A lone glutamine interrupts an otherwise greasy stretch of helix on the target, a PAP2 family phosphatase from Paeniroseomonas aquatica. Around it lie small aliphatic side chains, with aromatic and charged residues farther out.

Target sequence: METPIRERGLRQNEFESQTAATSLTSSTFSGHCLQGIVAGCAVFEVWQHNNLLRSADSAACLAQFSVDIGDRRVFAGVHYPTDNVASWILAMNLIPHIFKEPEPILKFAKFAITERSHVYKELQKRATATVALTKPIAALDAALSI

The starting design was a 66-residue helical minibinder: MFEEMFKELKKLKSYEEQKKYVKEFADKVVEEIKKAIPDPDIFEIIKSIIYNAFDEAFAILMSPIQ

In silico complex, binder last:
Amino acid sequence: METPIRERGLRQNEFESQTAATSLTSSTFSGHCLQGIVAGCAVFEVWQHNNLLRSADSAACLAQFSVDIGDRRVFAGVHYPTDNVASWILAMNLIPHIFKEPEPILKFAKFAITERSHVYKELQKRATATVALTKPIAALDAALSI
Amino acid sequence: MFEEMFKELKKLKSYEEQKKYVKEFADKVVEEIKKAIPDPDIFEIIKSIIYNAFDEAFAILMSPIQ
Repeated sequence: METPIRERGLRQNEFESQTAATSLTSSTFSGHCLQGIVAGCAVFEVWQHNNLLRSADSAACLAQFSVDIGDRRVFAGVHYPTDNVASWILAMNLIPHIFKEPEPILKFAKFAITERSHVYKELQKRATATVALTKPIAALDAALSI
Repeated sequence: MFEEMFKELKKLKSYEEQKKYVKEFADKVVEEIKKAIPDPDIFEIIKSIIYNAFDEAFAILMSPIQ
């Protein structure tokens, strides 16, 4: 169990309070998290289009970069994990407006979030034990069901 | 779209010209996003994030090797 997530973003009373507030407004998200995903997607489109993805490791490294900035803000205690959830949902909704051919970009973003984000993985572990996380995680899973 | 931006960037001779082009390209993307975000206060926040995202993407793409 990673201490920063447990101590800052995953304490029971803070999770319950945060998720209730998040369900009432659209203004609580992580700007760095959104920035990281969009930047990674832009690079991915160029690399894919120019056949610069020479190995699976290149795509995995880019995916890791794409989520690390947002994850590190949670580890540093300046954002709640649900702030990243809001940013990821927002990213999935914005990608069709940013990219001409969004389908491969949406698949890349989903891979980065679900396979490379430590915050996402920790939230999935806690989802069954924390009722306050049910709605945010369901909303995220819906946005990722591309 | 970003592929077209990357091709044009490689034609430019200076870092300053390349940075200017990236911003002009980001301006076009931001106008498209504006259609999806009716709240002007939220839009201004997302606009700033998009510019920062494009600057990061530019730095990665113009590095010597990926």

In the starting complex, the binder's third helix ran past that glutamine, target Q35, covering the surface from target F29 to V46. Its first helix met target A42, E45, V46 and H49, and its second lay against target L94, H97 and I98. All structures and binding outcomes described here were computed, and none was measured. Each variant was made from the best design so far, and mutated positions always belong to the binder.

## Variant 1: positions 6 and 61

The mutations were F to W at position 6, in the first helix, and L to F at position 61, in the third. Both old residues touched target V46, and L61 also reached target V43. The variant ranked lower than the starting design. It could not be placed reliably on the target, so crowding by two enlarged side chains around one valine was only a possibility.

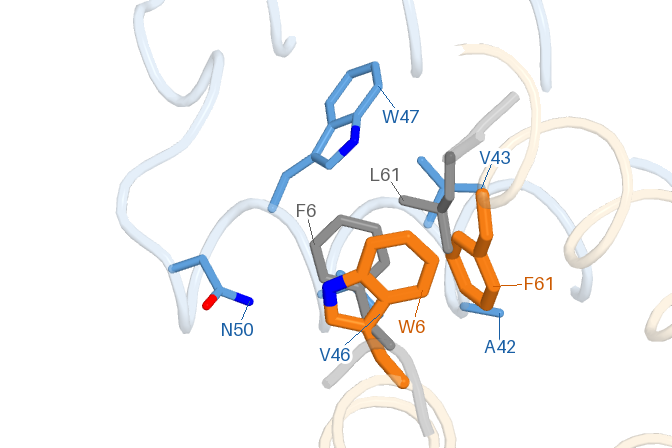
L to F at position 61 and F to W at position 6 near target V43 and V46, with old side chains gray, new ones orange and target residues blue. These views use one predicted model apiece and draw its polar contacts as dashes; the text follows the consensus of the predictions, so the two can differ.

## Variant 2: positions 46 and 57

The third helix received I to V at position 46 and A to I at position 57. I46 had rested on target L90, while A57 only grazed target A39, A42 and V43. Predicted binding was unchanged, and the starting design stayed. Binder V46 made only faint contacts, whereas I57 settled onto target A39 and A42. Elsewhere, binder E4 gained a salt bridge to target K100, and binder A53 lost target A39. Gains and losses may have cancelled.

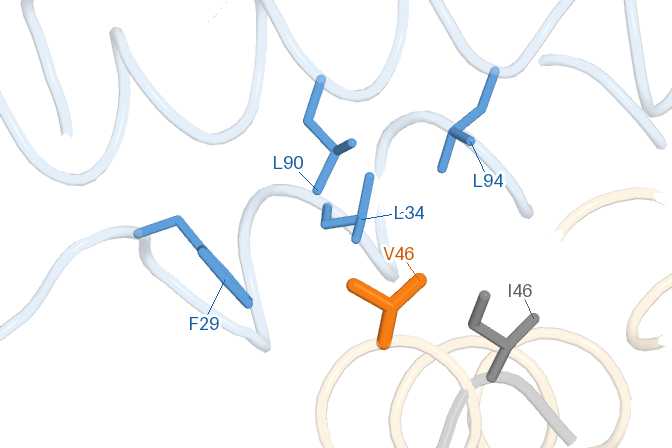
I to V at position 46, beside target F29, L34, L90 and L94.

## Variant 3: positions 53 and 66

A to K at position 53 came with Q to L at position 66. A53 sat mid-helix against target Q35, V38 and A39, while the terminal Q66 had no lasting partner. The pair was predicted to be strongly deleterious, and no dependable complex emerged. Lysine seemed the likelier cause, since it put a long, charged chain where a methyl group had fitted.

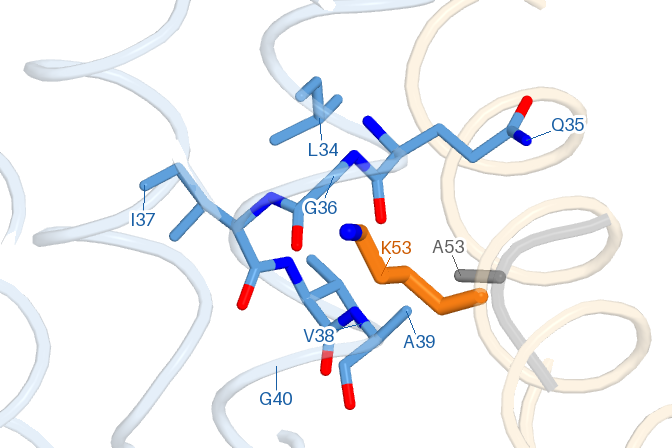
A to K at position 53, with the variant laid onto the earlier design's pose near target Q35, V38 and A39.

## Variant 4: positions 3 and 45

This variant combined E to V at position 3 with I to Q at position 45. E3 had touched target H49, and I45, early in the third helix, had leaned on target F29. Predicted binding improved, making this the best design so far. V3 contacted target E45 as well as H49, although binder F2 lost its packing against E45. Q45 only brushed target S26 and F29. Removing a negative charge near the target's glutamate may have helped, but neither mutation was tested alone.

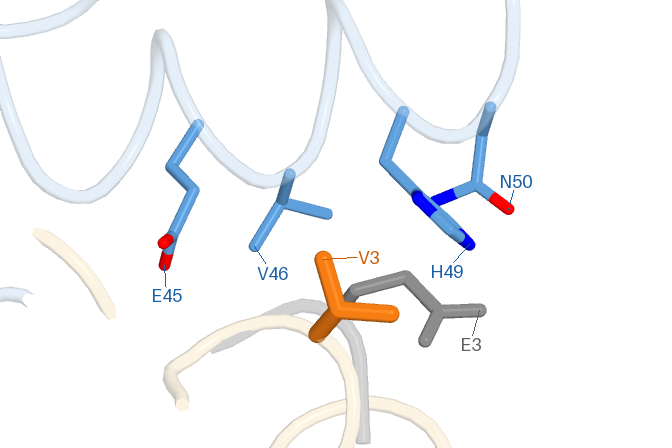
E to V at position 3, near target E45, V46 and H49.

## Variant 5: positions 2 and 61

Next came F to R at position 2 and L to W at position 61. F2 lay against target A42 and F99 and made a backbone hydrogen bond with target E45, while L61 covered target V43 and V46. The variant ranked far lower. R2 made only glancing contacts and binder V3 lost target E45, though W61 reached target A42, V43 and V46. The loss of the phenyl ring from its nonpolar seat was a plausible cause.

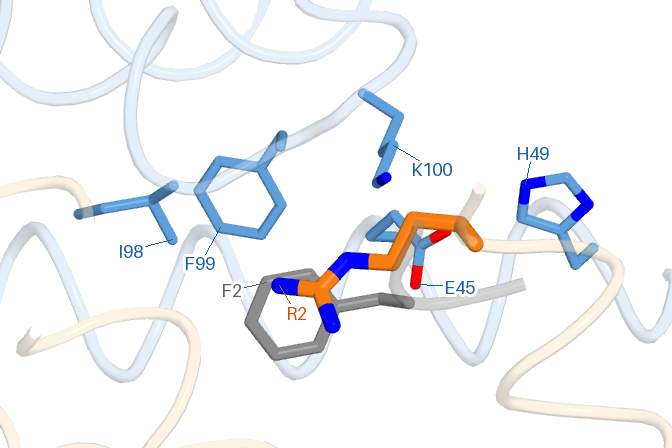
F to R at position 2, with the old binder laid onto the new pose near target E45, I98, F99 and K100.

## Variant 6: positions 56 and 60

E to K at position 56 was paired with I to L at position 60, both in the third helix. E56 hydrogen-bonded to target Q35 and touched target A39 and F65; I60 rested on target V43 and F65. Predicted binding was reduced. K56 kept the nonpolar contacts and added target I69 but lacked the hydrogen bond, while L60 retained both partners. Either the missing bond or leucine's different branching could have been responsible.

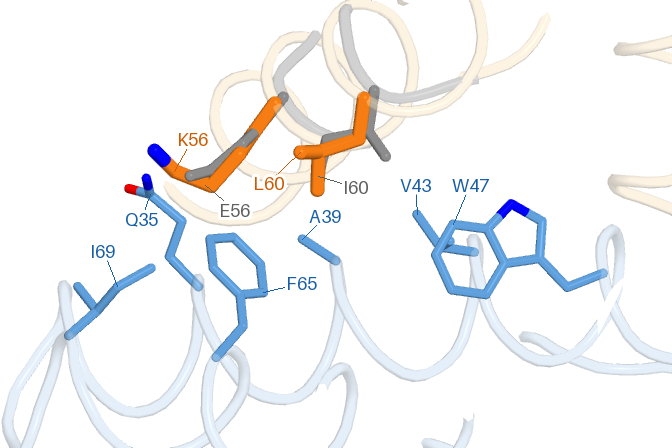
E to K at position 56 and I to L at position 60, near target Q35, V43, F65 and I69.

## Variant 7: positions 60 and 61

Two neighbors changed, I to L at position 60 and L to F at position 61. Between them, the old residues covered target V43, V46 and F65. The combination was predicted to weaken binding greatly. No trustworthy arrangement was obtained, so contacts could not explain the drop.

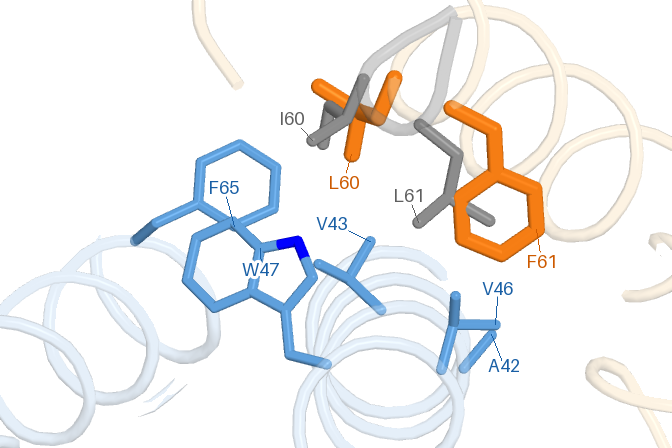
I to L at position 60 and L to F at position 61, beside target V43, V46 and F65.

## Variant 8: positions 2 and 56

Here the mutations were F to Y at position 2 and E to P at position 56. The F2 ring had met target A42 and F99, and E56 had bonded to target Q35. This variant ranked far lower, and its position on the target was uncertain. Proline lacks the backbone amide hydrogen that a helix uses, so it may have distorted the third helix. The tyrosine hydroxyl may also have suited its nonpolar surroundings poorly.

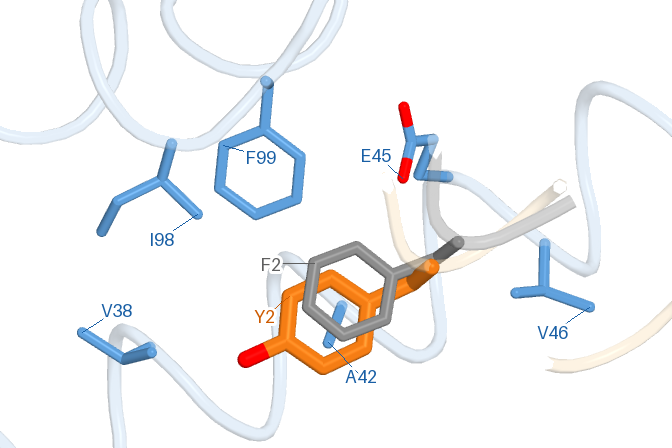
F to Y at position 2, among target A42, E45, I98 and F99.

## Variant 9: positions 45 and 50

Q to T at position 45 accompanied I to F at position 50. Q45 had skimmed target S26 and F29, and I50, farther along the third helix, had touched target V38. The pair was predicted to be harmful. Yet T45 sat more firmly on target S26 and F29, and F50 reached target L94 and I98 in addition to V38. These added contacts did not account for the result, although a bulky ring might have strained the binder's own packing.

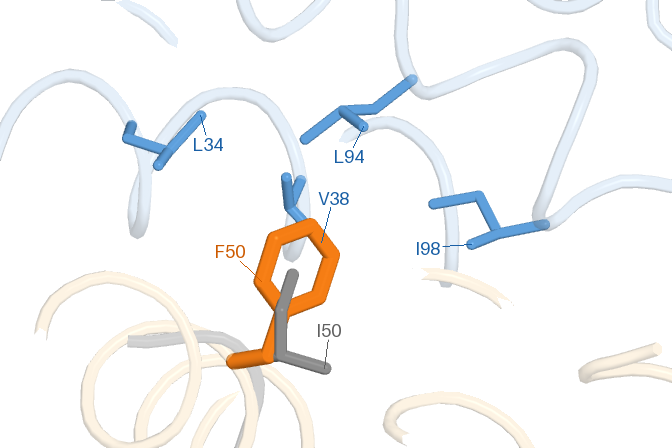
I to F at position 50, near target L34, V38, L94 and I98.

## Variant 10: positions 49 and 61

The changes were I to T at position 49 and L to F at position 61. I49, in the third helix, nestled among target F29, G31, L34 and Q35, while L61 met target V43 and V46. Predicted binding fell sharply, leaving no reliable structure to inspect. One possible cost was placing threonine's hydroxyl in a mostly nonpolar hollow.

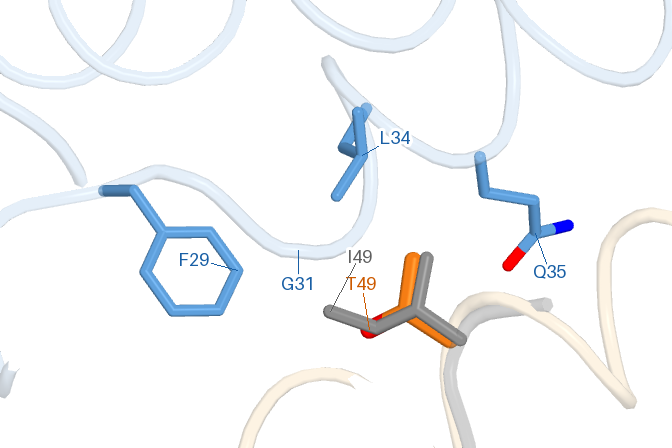
I to T at position 49, beside target F29, G31, L34 and Q35.

## Variant 11: positions 2 and 61

F to M at position 2 was combined with L to E at position 61. The old side chains had covered target A42 and F99, and target V43 and V46, respectively. These mutations were predicted to be very harmful, and the binder found no convincing placement. Burying a carboxylate against two valines was probably costly, and flexible methionine may have been a poor substitute for a flat ring.

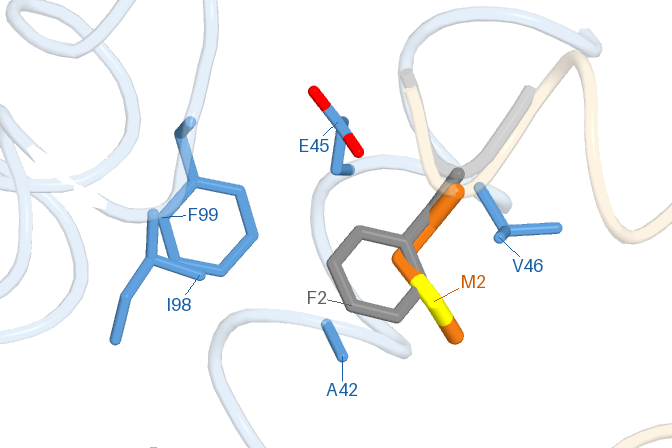
F to M at position 2, near target A42, E45 and F99.

## Variant 12: positions 56 and 57

This variant carried E to Q at position 56 and A to I at position 57. E56 had bonded to target Q35 and touched target A39 and F65, while A57 scarcely reached target A39, A42 and V43. It ranked higher, and both mutations were carried forward.

Q56 preserved the hydrogen bond without a charge, and I57 filled the space over target A39 and A42. Binder M1 gained a backbone hydrogen bond with target E45, while binder N52 and A53 lost contact with target Q35 and A39, respectively. Since I57 had brought no net gain in variant 2, either glutamine contributed here or the valine at position 46 had masked a benefit there.

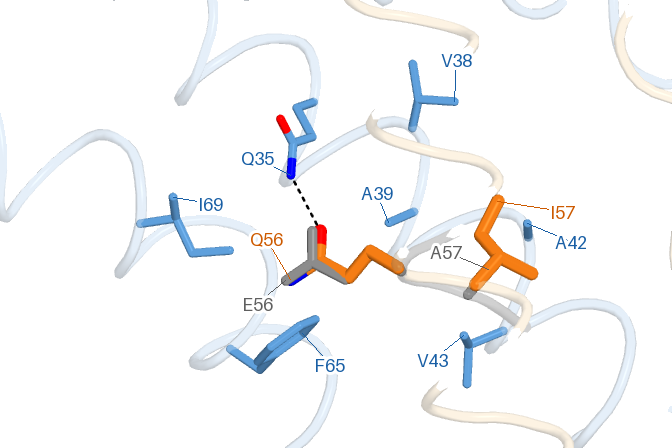
E to Q at position 56 and A to I at position 57, facing target Q35, A39 and A42.

## Variant 13: positions 3 and 6

The first helix received V to T at position 3 and F to Y at position 6. V3 had touched target E45 and H49, and F6 had rested on target V46. The variant ranked lower. T3 kept target H49 and exchanged packing on target E45 for a backbone hydrogen bond. Y6 stayed on target V46, and binder I60 lost a contact with target W47. A nonpolar residue may have suited position 3 better, though the effects were not separated.

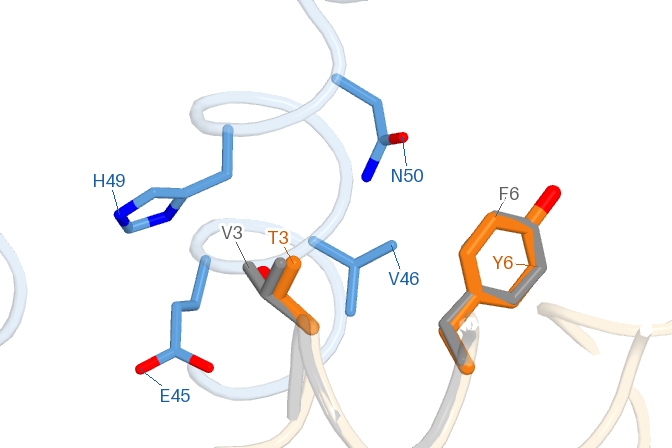
V to T at position 3 and F to Y at position 6, near target E45, V46 and H49.

## Variant 14: positions 49 and 64

I to V at position 49 came with P to M at position 64. I49 occupied the hollow at target F29, G31, L34 and Q35, whereas P64, at the end of the third helix, had no steady partner. The pair was predicted to strengthen binding and became part of the best design so far. V49 kept the same neighbors and M64 reached target W47, while binder I60 and L61 lost target W47 and V43, respectively. The gain could have come from valine's fit, the methionine contact or a more regular helix end without proline.

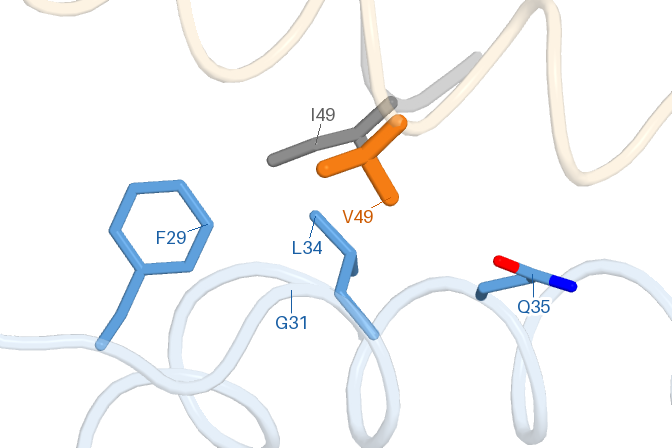
I to V at position 49, among target F29, G31, L34 and Q35.

## Variant 15: positions 49 and 60

The mutations were V to T at position 49, in that same hollow, and I to L at position 60, where isoleucine touched target V43 and F65. Predicted binding was greatly reduced. T49 lost target F29, while L60 kept its partners. Threonine is close to valine in shape, so polarity was a likely problem, consistent with variant 10. However, every variant containing L60 had also ranked lower.

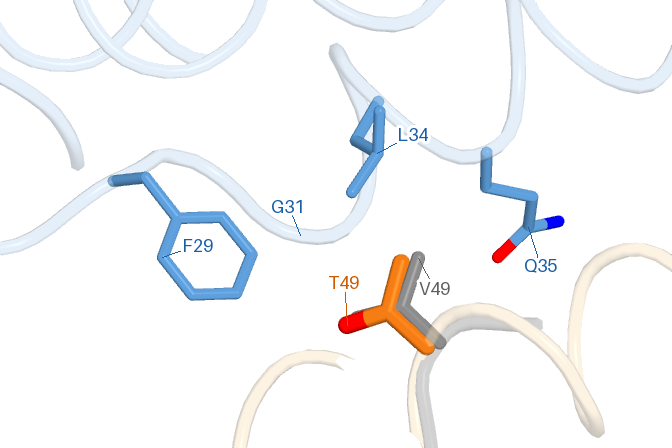
V to T at position 49, beside target F29, G31, L34 and Q35.

## Variant 16: positions 6 and 61

F to Y at position 6 was joined by L to F at position 61. F6 had contacted target V46 and N50, and L61 by now rested only on target V46. The combination was predicted to be beneficial and was kept. Y6 remained on target V46, and F61 spread across target A42, V43 and V46, although binder M64 lost target W47.

The ring's broader coverage may have helped. Still, both mutations had appeared in lower-ranking variants, so either their earlier partners were responsible or their value depended on the surrounding sequence.

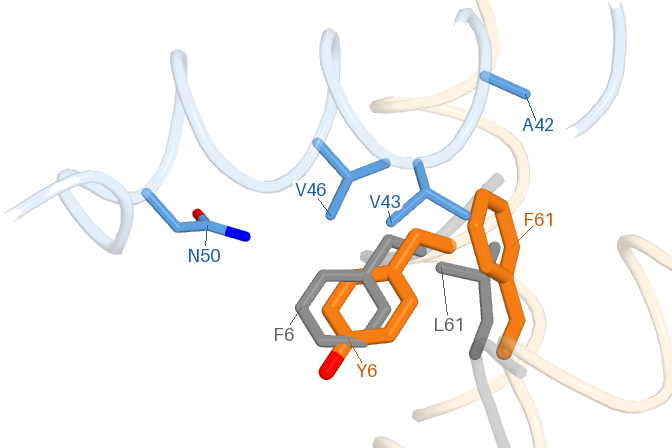
L to F at position 61 and F to Y at position 6, near target A42, V43, V46 and N50.

## Variant 17: positions 32 and 53

E to D at position 32, in the second helix, came with A to L at position 53. E32 had grazed target H97, and A53 had sat against target Q35 and V38. The variant ranked far lower. D32 still grazed the histidine and L53 added target A39, but binder I37, Q56 and I60 lost packing on target L94, A39 and F65, respectively. Leucine probably acted as a wedge where the helices came close, echoing the lysine in variant 3.

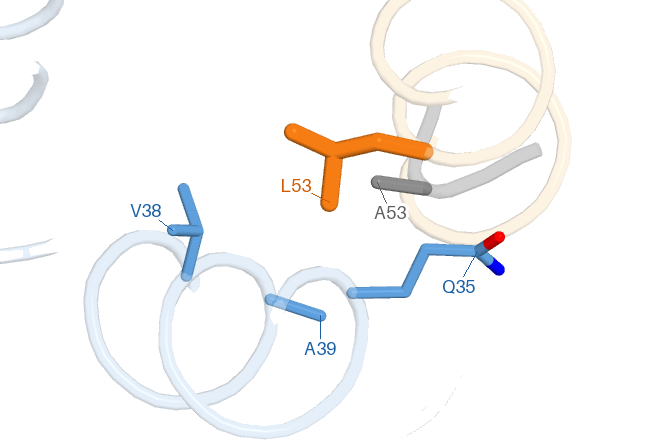
A to L at position 53, against target Q35, V38 and A39.

## Variant 18: positions 41 and 48

D to K at position 41 was paired with S to T at position 48. Neither of these third-helix residues had a persistent contact with the target. The mutations were predicted to be neutral and were not kept. The new side chains also stayed clear of the target, which probably explained why even a charge reversal mattered so little.

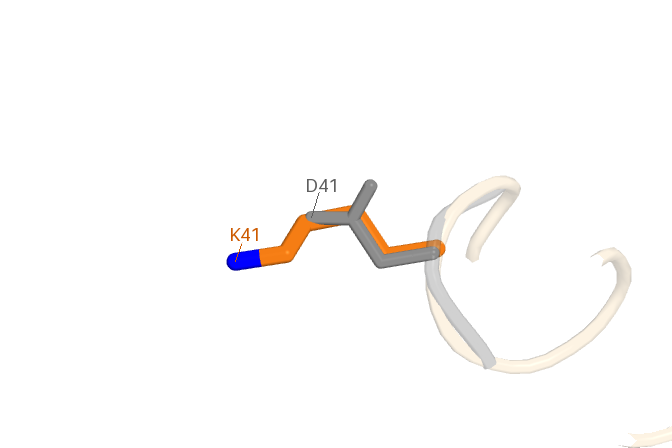
D to K at position 41, with no target residue close enough to be drawn.

## The resulting design and the target's preferences

The best design overall was variant 16, which also carried the mutations of variants 4, 12 and 14. It ranked far higher than the start, and its interface was predicted with confidence.

Final sequence: MFVEMYKELKKLKSYEEQKKYVKEFADKVVEEIKKAIPDPDIFEQIKSVIYNAFDQIFAIFMSMIQ

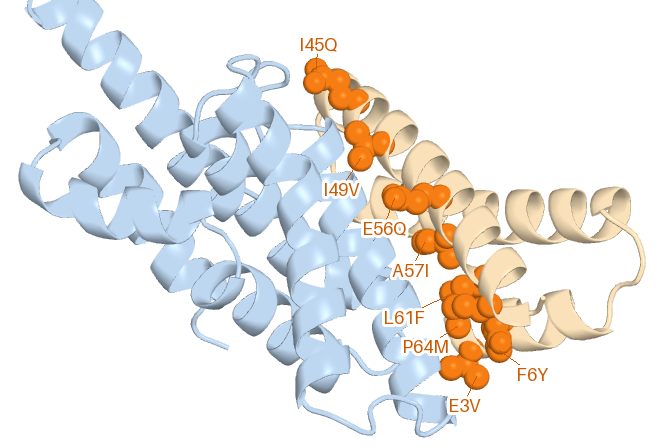
The whole final complex, with the target pale blue, the binder pale orange and side chains that differ from the start as orange spheres.

The predictions favored a largely nonpolar third helix with side chains sized to the surface beneath them. That meant valine at position 49 beside target F29 and L34, a small alanine at 53, and isoleucine at 57 over target A39 and A42. Isoleucine at 60 and, in this background, phenylalanine at 61 covered the area around target V43. Within that face, glutamine at 56 gave target Q35 an uncharged hydrogen-bond partner.

In the first helix, the favored residues were phenylalanine at position 2 against target A42, I98 and F99, valine at 3 beside target E45, and an aromatic ring at 6 on target V46. Binder V29, I33, A36 and I37 covered target L94, H97 and I98 but were never varied.

The predictions disfavored variants with bulk at position 53, a hydroxyl at 49, leucine at 60, lysine or proline at 56, a charge at 61 or any tested replacement of F2. Because the mutations came in pairs, these preferences remained inferences, and extra contacts alone did not ensure better predicted binding.